The target is 50S ribosomal protein L7/L12 from Actinomycetes, possibly just one domain of it: MADEYFLLVCDDVPHDVVLTDPGTRTLDVVHVIRRLTGLSLWHSKVLAVQVPAVILAGVPQEDAESAVTALRDAGAQAEARQQPEPDLLKP

The starting design is an 88-residue minibinder: SREVEYAESLRELLRAIRRILRRFVSREVIRRVVERAREAFRMAERRAREPVRIRLIADPRRRALLVIITFRPAPGRRMRLIVLFKQN

Predicted complex (target, then binder):
């Protein structure tokens, strides 16, 4: 018999959270980034000023949208972007 | 090269699987893949708030078929069921 492989997976379509503009309340944005990422205050500050910055990668849509809402409430511009599909047929 | 096609229903999905796979695998293997695809479709359909989207990606040279069923179980949530079949 020939060998065969089956895979069945159910997961959320992964999204990235991208900060595009920290806005005028940068310190509020830095604290949101720190809460979302667990990074140090220093690294969160670096992310906030080097836009566009990926704040979260590969998260479910609802987590991405919640994070975007938190960033926007702090005065930033941010968006959730669906990750490109991986090539699952690659040998 | 790879072949991409879409299906809008369970019937179309299973018909596409049979048509694609009969070129390289046995009837018994096709039955197993169809059973798995039916299971995946029903899992997605039970949770979906709107019609599911189905995409098939076949690589005959690798004897592989990928079925991706995308669905929305709630507003603001997008999920996928992936069935991958490969035969060495």
């Amino acid at each position: 018999m020939a060998d065969e492989y089956f895979l069945l997976v159910c997961d959320d379509v992964p999204h990235d959270v991208v900060l595009t503009d920290p806005g005028t309340r940068t310190l509020d944005v830095v604290h949101v980034i720190r809460r979302l990422t667990g990074l140090s205050l220093w690294h969160s500050k670096v992310l906030a000023v080097q836009v566009p910055a990926v704040i979260l990668a590969g998260v479910p849509q609802e987590d991405a949208e919640s994070a975007v809402t938190a960033l926007r409430d702090a005065g930033a511009q941010a968006e959730a972007r669906q990750q490109p599909e991986p090539d699952l047929l690659k040998p | 090269s790879r072949e991409v096609e879409y299906a809008e229903s369970l019937r179309e999905l299973l018909r596409a699987i049979r048509r694609i796979l009969r070129r390289f695998v046995s009837r018994e293997v096709i039955r197993r893949v169809v059973e798995r695809a039916r299971e995946a479709f029903r899992m997605a359909e039970r949770r979906a708030r709107e019609p599911v989207r189905i995409r098939l990606i076949a690589d005959p040279r690798r004897r592989a078929l990928l079925v991706i069923i995308t669905f929305r179980p709630a507003p603001g949530r997008r999920m996928r069921l992936i069935v991958l079949f490969k035969q060495n």

The site centers on a target strand and its flanking loops, from Asp3 to Pro14. The binder's fourth strand pairs with it through backbone hydrogen bonds, while nearby side chains meet the target's hydrophobic Phe6, Leu8 and Cys10 and acidic Glu4, Asp11 and Asp12. Other binder residues hold the target's tail, from Glu85 to Pro91.

All structures and shifts in binding here are computed, and none has been checked by measurement. Each variant is built on the running best, and every change is in the binder.

## Variant 1: p.Val83Pro

Computationally, the binder carrying p.Val83Pro binds far worse than the starting design. Val83, midway along the pairing strand, only grazes target Leu7 and Leu8, yet proline leaves no reliable model of the complex. Proline lacks a backbone NH and has restricted geometry, so it probably distorts the strand.

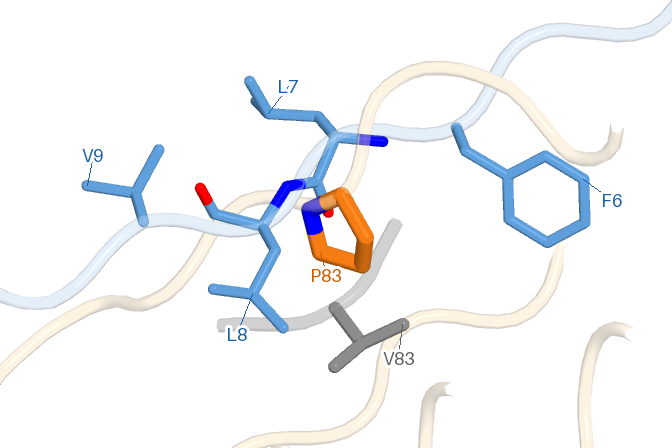
p.Val83Pro overlaid on the earlier pose near target Phe6 to Val9, with the old side chain gray, the new one orange and target residues blue. In every panel, a dashed line is a polar contact in that particular model; a bond that most other predictions lack is treated as absent in the text.

## Variant 2: p.Ile68Arg

Next is p.Ile68Arg, which is predicted to hurt binding. Ile68, on the third strand, brushes target Glu85. Arginine also approaches Val13 and Gln82 but forms no salt bridge, so it may be giving up a good hydrophobic strand residue for nothing.

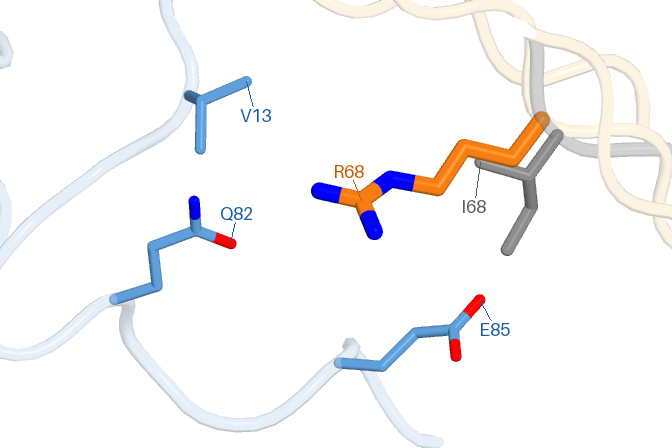
p.Ile68Arg near target Val13, Gln82 and Glu85.

## Variant 3: p.Val33Pro + p.Arg78Lys

In the modelled complex, p.Val33Pro + p.Arg78Lys sharply reduces affinity, and no trustworthy pose emerges. Val33 sits in the second helix without lasting target contact, while loop residue Arg78 engages target Val13, Gln61 and Gln82. A helix-breaking proline is the natural suspect, but this pair cannot separate the effects.

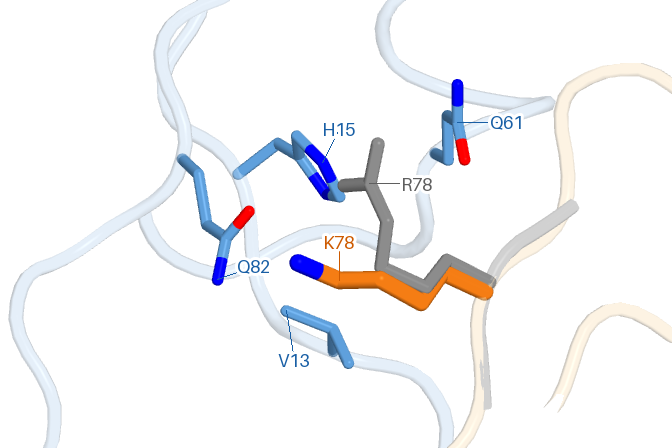
p.Arg78Lys overlaid on the earlier pose near target Val13, His15, Gln61 and Gln82.

## Variant 4: p.Phe85Leu

The binder with p.Phe85Leu is computed to bind less well than the running best. Phe85, on the pairing strand, rests against target Phe6. Leucine keeps that contact and adds Glu4, so lost contacts don't explain the drop. An aromatic ring may simply fit Phe6 better.

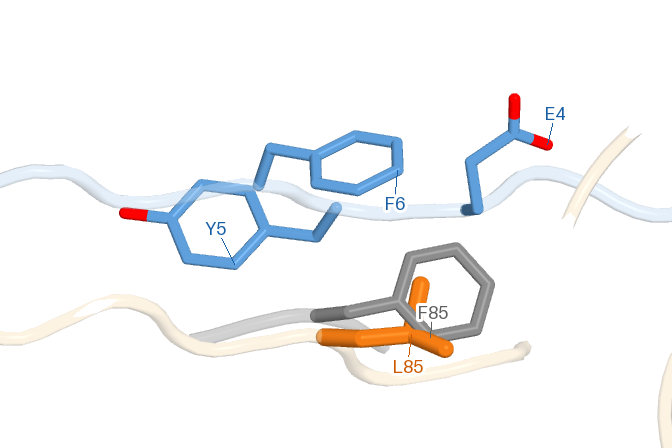
p.Phe85Leu beside target Glu4, Tyr5 and Phe6.

## Variant 5: p.Arg77Glu

Take p.Arg77Glu: it is expected to hurt binding badly. Arg77, in the loop before the pairing strand, forms a salt bridge with target Asp12. With glutamate the pose becomes uncertain, plausibly because attraction turns into repulsion.

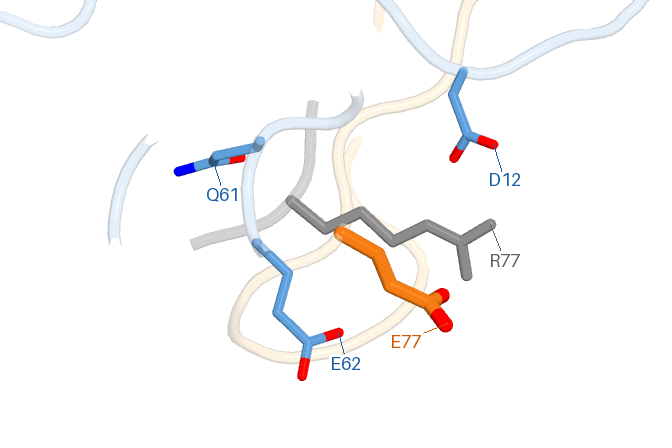
p.Arg77Glu near target Asp12, Gln61 and Glu62.

## Variant 6: p.Arg77Ser + p.Ile82Val

The pair p.Arg77Ser + p.Ile82Val brings a large predicted loss of affinity, again without a dependable pose. Serine cannot replace the salt bridge to target Asp12. Ile82 pairs with target Val9 and packs against Leu88, which valine may be too short to reach. Either change could be responsible.

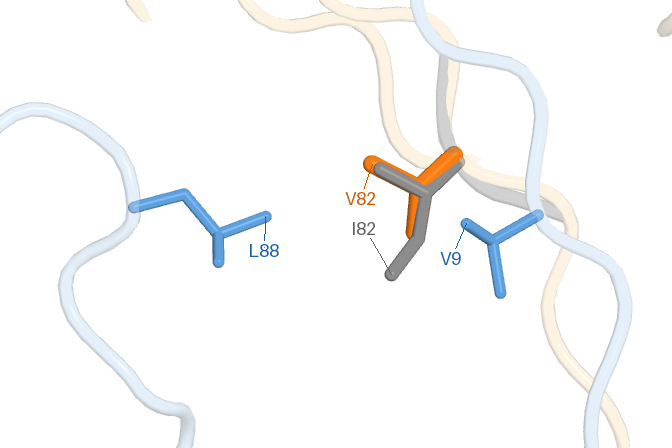
p.Ile82Val beside target Val9 and Leu88.

## Variant 7: p.Phe71Asn + p.Arg80Lys

Computationally, p.Phe71Asn + p.Arg80Lys compares very unfavorably with the running best and yields no credible pose. Phe71, on the third strand, covers target Cys10. Arg80 binds target Asp11 through both backbone and charge, and lies against Val13 and Pro14. Asparagine removes hydrophobic cover and lysine alters the charged group's shape, but their effects are inseparable here.

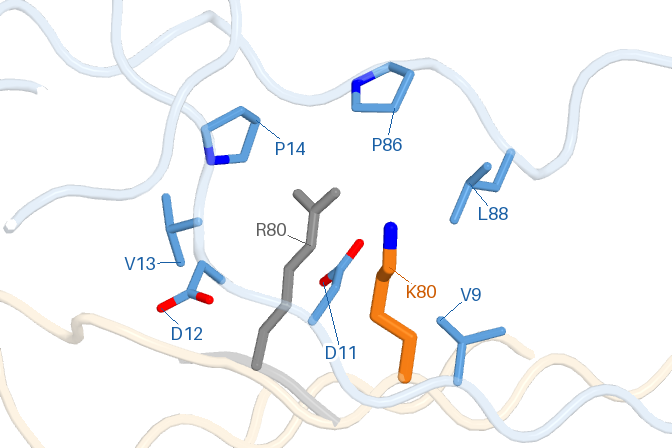
p.Arg80Lys overlaid on the earlier pose near target Asp11, Asp12, Val13 and Pro14.

## Variant 8: p.Arg36Leu + p.Arg80Asn

Now p.Arg36Leu + p.Arg80Asn, which is predicted to weaken binding and leaves the pose in doubt. Arg36 packs against target Phe6 from the second helix, and neutral Asn80 cannot keep the salt bridge to target Asp11. Losing positive charge against an acidic site may hurt, though neither change is isolated.

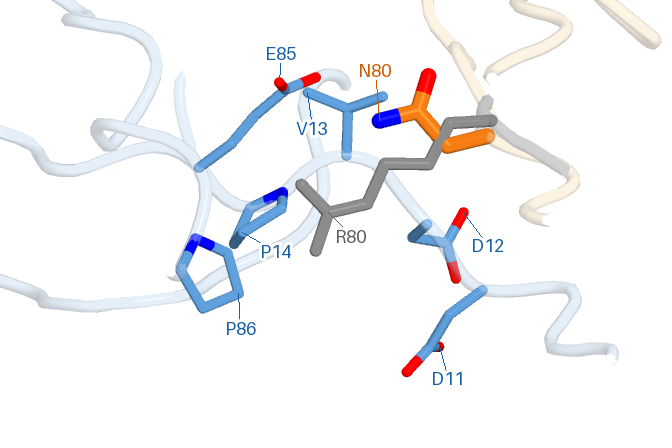
p.Arg80Asn near target Asp11, Asp12, Val13 and Pro14.

## Variant 9: p.Leu81Tyr

In the model, p.Leu81Tyr is roughly affinity-neutral. Leu81, on the pairing strand, touches target Leu8 and Cys10. Tyrosine keeps only Cys10, while binder Ile82 gains packing with target Val9, perhaps offsetting the loss. Leucine stays.

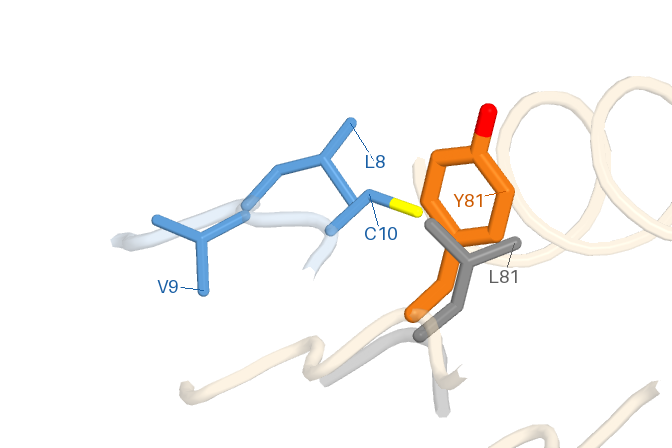
p.Leu81Tyr beside target Leu8, Val9 and Cys10.

## Variant 10: p.Arg32Phe

The binder carrying p.Arg32Phe is computed to bind comparably to the running best. This helix position swaps a salt bridge with target Glu4 for packing against Phe6. The trade looks even, and arginine stays.

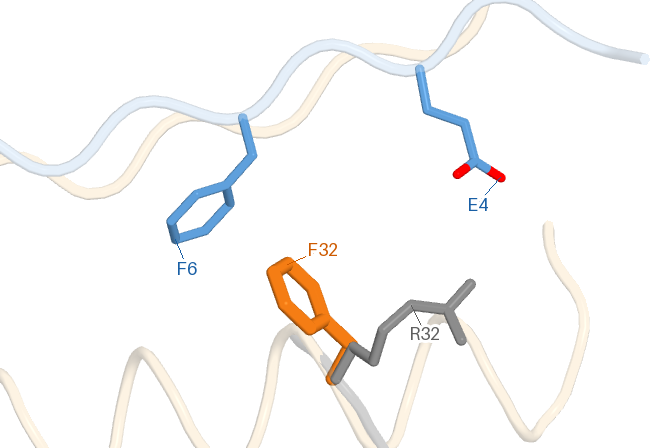
p.Arg32Phe near target Glu4 and Phe6.

## Variant 11: p.Lys86Val

Consider p.Lys86Val, which leaves predicted binding about the same. Both residues pair with target Tyr5 through the backbone, which probably explains the tolerance. Binder Arg80 loses packing with target Asp11 and Val13 at no evident cost. The change is not kept.

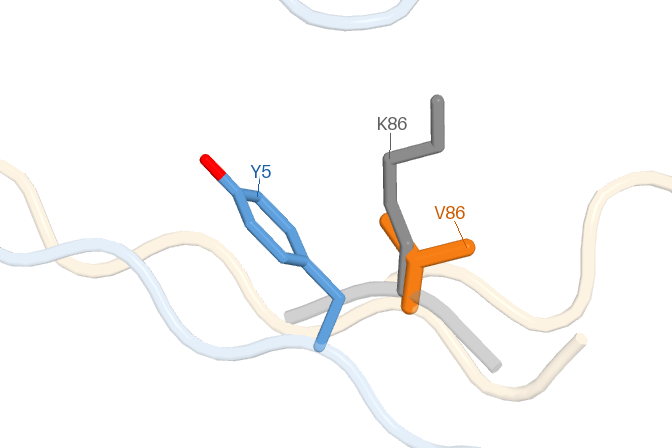
p.Lys86Val beside target Tyr5.

## Variant 12: p.Gln87Glu

For the modelled complex, p.Gln87Glu makes little difference to affinity. Either residue packs against target Ala2. Glutamate puts a like charge near target Glu4, possibly tolerated because water can screen it at the strand's end. Glutamine stays.

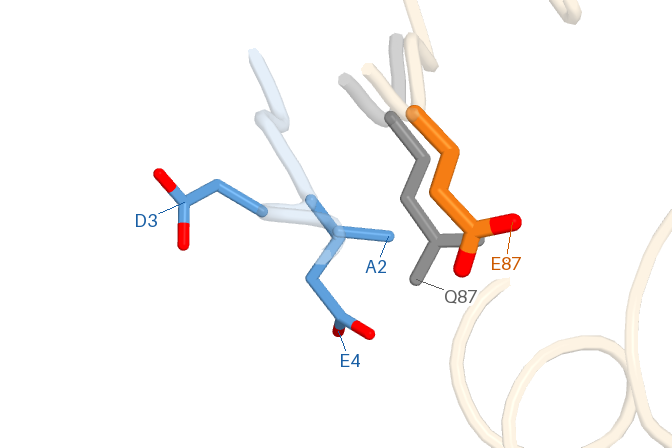
p.Gln87Glu near target Ala2, Asp3 and Glu4.

## Variant 13: p.Arg62Gln + p.Gly76Asn

Computationally, p.Arg62Gln + p.Gly76Asn compares favorably with the running best, and both changes carry forward. Binder Arg62 lay against target Pro91, whereas glutamine hydrogen-bonds to the backbone of Leu89. In another loop, Gly76 only skimmed the target's helix, whereas asparagine packs against its Glu62. Binder Arg72 also gains a hydrogen bond to target Gln61. Either loop could supply the benefit.

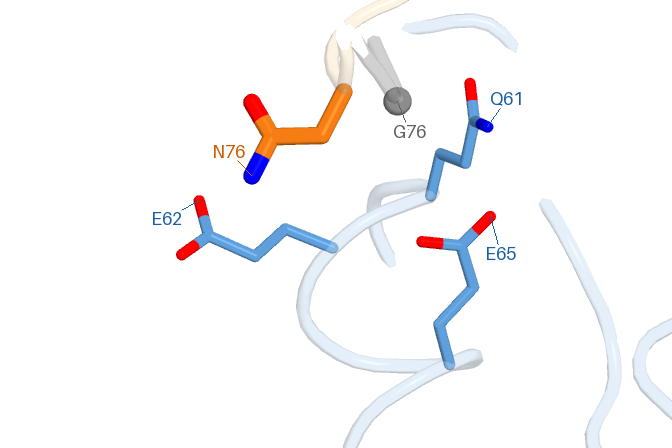
p.Gly76Asn beside target Gln61, Glu62 and Glu65.

## Variant 14: p.Leu81Val

Then there is p.Leu81Val, which is predicted to help binding and joins the running best. Valine keeps leucine's contacts with target Leu8 and Cys10, and binder Glu39 now reaches Leu8 too. Smaller than leucine or tyrosine and well suited to strands, valine may let the second helix settle closer.

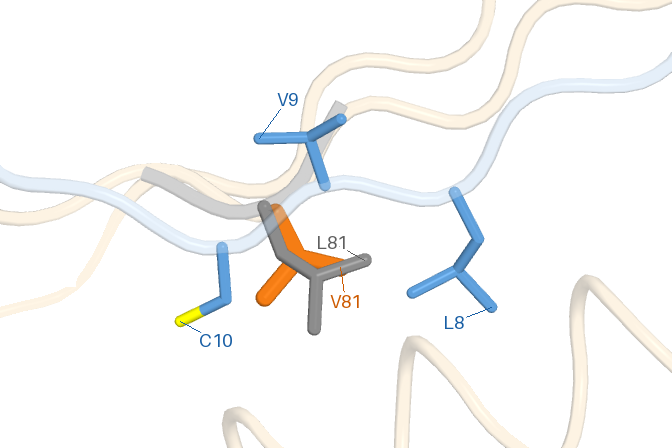
p.Leu81Val beside target Leu8, Val9 and Cys10.

## Variant 15: p.Asp59Ser + p.Phe85Tyr

In the model, p.Asp59Ser + p.Phe85Tyr reduces affinity. Position 59, on the second strand, scarcely meets target Leu89 either way. Tyr85 keeps phenylalanine's packing on target Glu4 and Phe6 and adds a hydrogen bond to Glu4. However, binder Val81 loses target Leu8, and Asn76 loses the backbone hydrogen bond it makes with target Glu62 in the running best. Those losses may outweigh the gain, but neither change can be blamed alone.

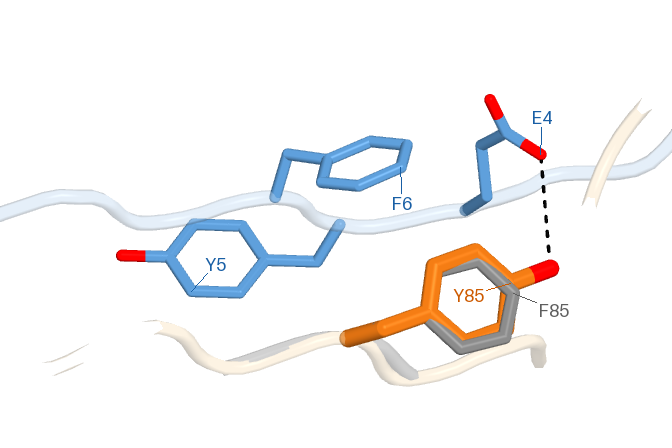
p.Phe85Tyr beside target Glu4, Tyr5 and Phe6.

## Variant 16: p.Asn76Gly

The binder carrying p.Asn76Gly, a reversion, is computed to bind worse than the running best. The backbone bond to target Glu62 disappears, along with binder Arg72's bond to target Gln61. This isolates a contribution from asparagine, which probably holds the loop in a useful shape.

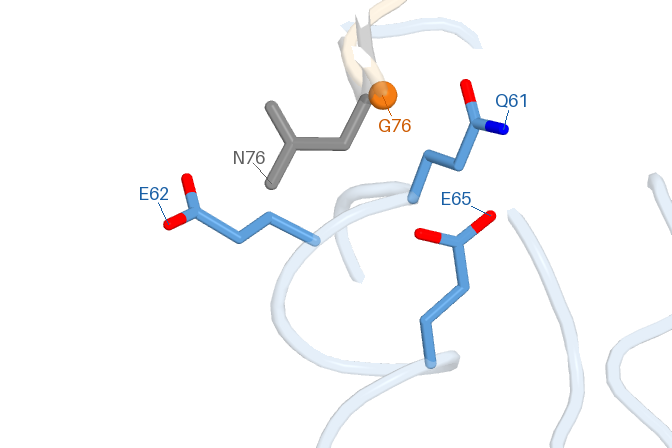
p.Asn76Gly near target Gln61, Glu62 and Glu65.

## Variant 17: p.Arg78Lys

Now take p.Arg78Lys alone: it is predicted to improve binding and is kept. Lysine preserves arginine's backbone bond and packing with target Val13 and its hydrogen bond to Gln82. Binder Arg80 regains packing with target Asp11, but the contacts explain little else. This points to the proline as the problem in variant 3, although the background differs.

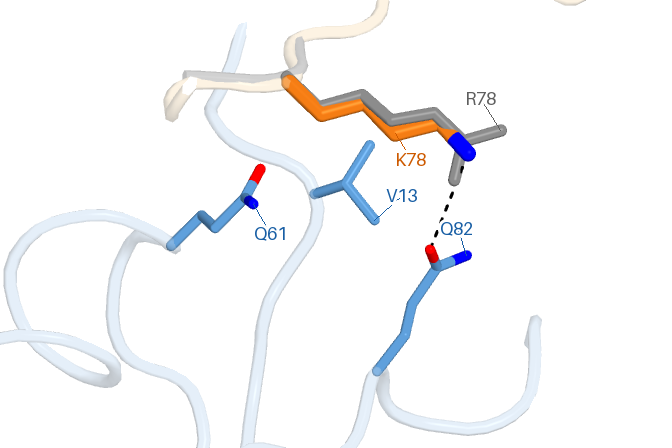
p.Arg78Lys beside target Val13, Gln61 and Gln82.

## Variant 18: p.Asn76Gln

For the modelled complex, p.Asn76Gln strongly reduces affinity. Glutamine loses the backbone bond to target Glu62 and only grazes Asp11 and Gln61. Packing also disappears between binder Met43, Arg80 and Phe85 and target Leu8, Asp11 and Phe6, respectively. Asparagine adopts unusual turn conformations more readily than glutamine, so an altered loop may be shifting the whole interface.

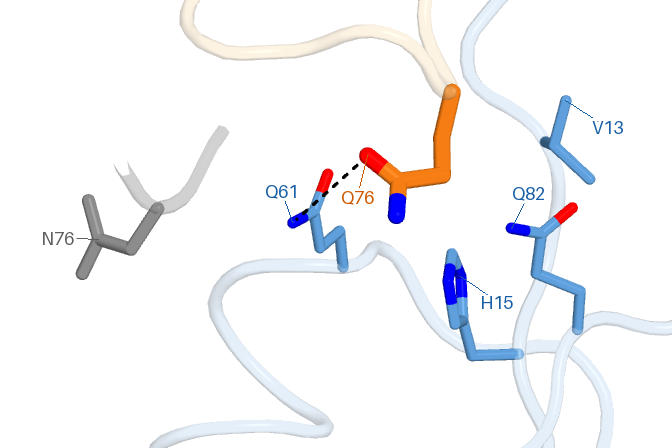
p.Asn76Gln with the old binder overlaid on the new pose, near target Val13, His15, Gln61 and Gln82.

## Variant 19: p.Lys78Tyr

Computationally, p.Lys78Tyr binds about as well as the running best. Tyrosine keeps the backbone bond and packing with target Val13, and trades the Gln82 hydrogen bond for packing against His15. Positive charge seems dispensable here, but lysine stays.

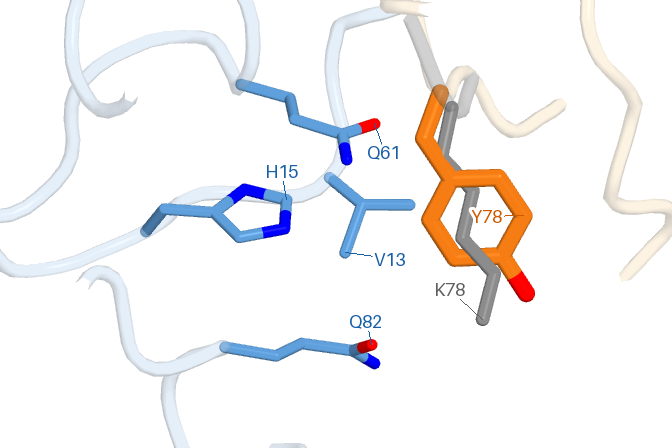
p.Lys78Tyr near target Val13, His15, Gln61 and Gln82.

## What the target wants

The overall best is variant 17, carrying p.Arg62Gln + p.Gly76Asn + p.Arg78Lys + p.Leu81Val. It has a confidently modelled interface and is predicted to bind far better than the starting design: SREVEYAESLRELLRAIRRILRRFVSREVIRRVVERAREAFRMAERRAREPVRIRLIADPRQRALLVIITFRPAPNRKMRVIVLFKQN

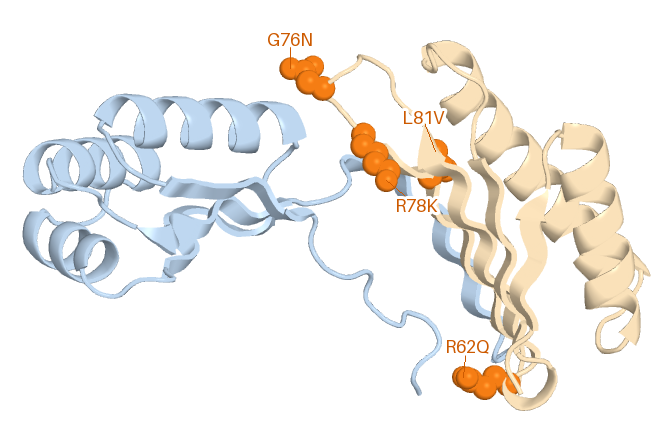
The final complex, with the target pale blue, the binder pale orange and side chains that differ from the start as orange spheres.

The predictions favor an unbroken binder strand, with residues 78, 80, 82, 84, 86 and 88 pairing along the target's backbone from Val13 to Asp3. They favor compact Val81 against target Leu8 and Cys10, and Phe85 against Phe6. In the adjoining loop, they prefer Asn76 at target Glu62, positive Arg77 opposite Asp12, and lysine or tyrosine at 78 against Val13.

Binder Arg80 at target Asp11, Phe71 at Cys10 and Ile82 at Leu88 look worth keeping, as does Gln62 at Leu89, though none was changed alone. Binder positions 32, 86 and 87 each tolerate the substitution tried.

The predictions argue against proline in the pairing strand and probably the second helix, an acid at 77, glycine or glutamine at 76, arginine at 68 and leucine at 85.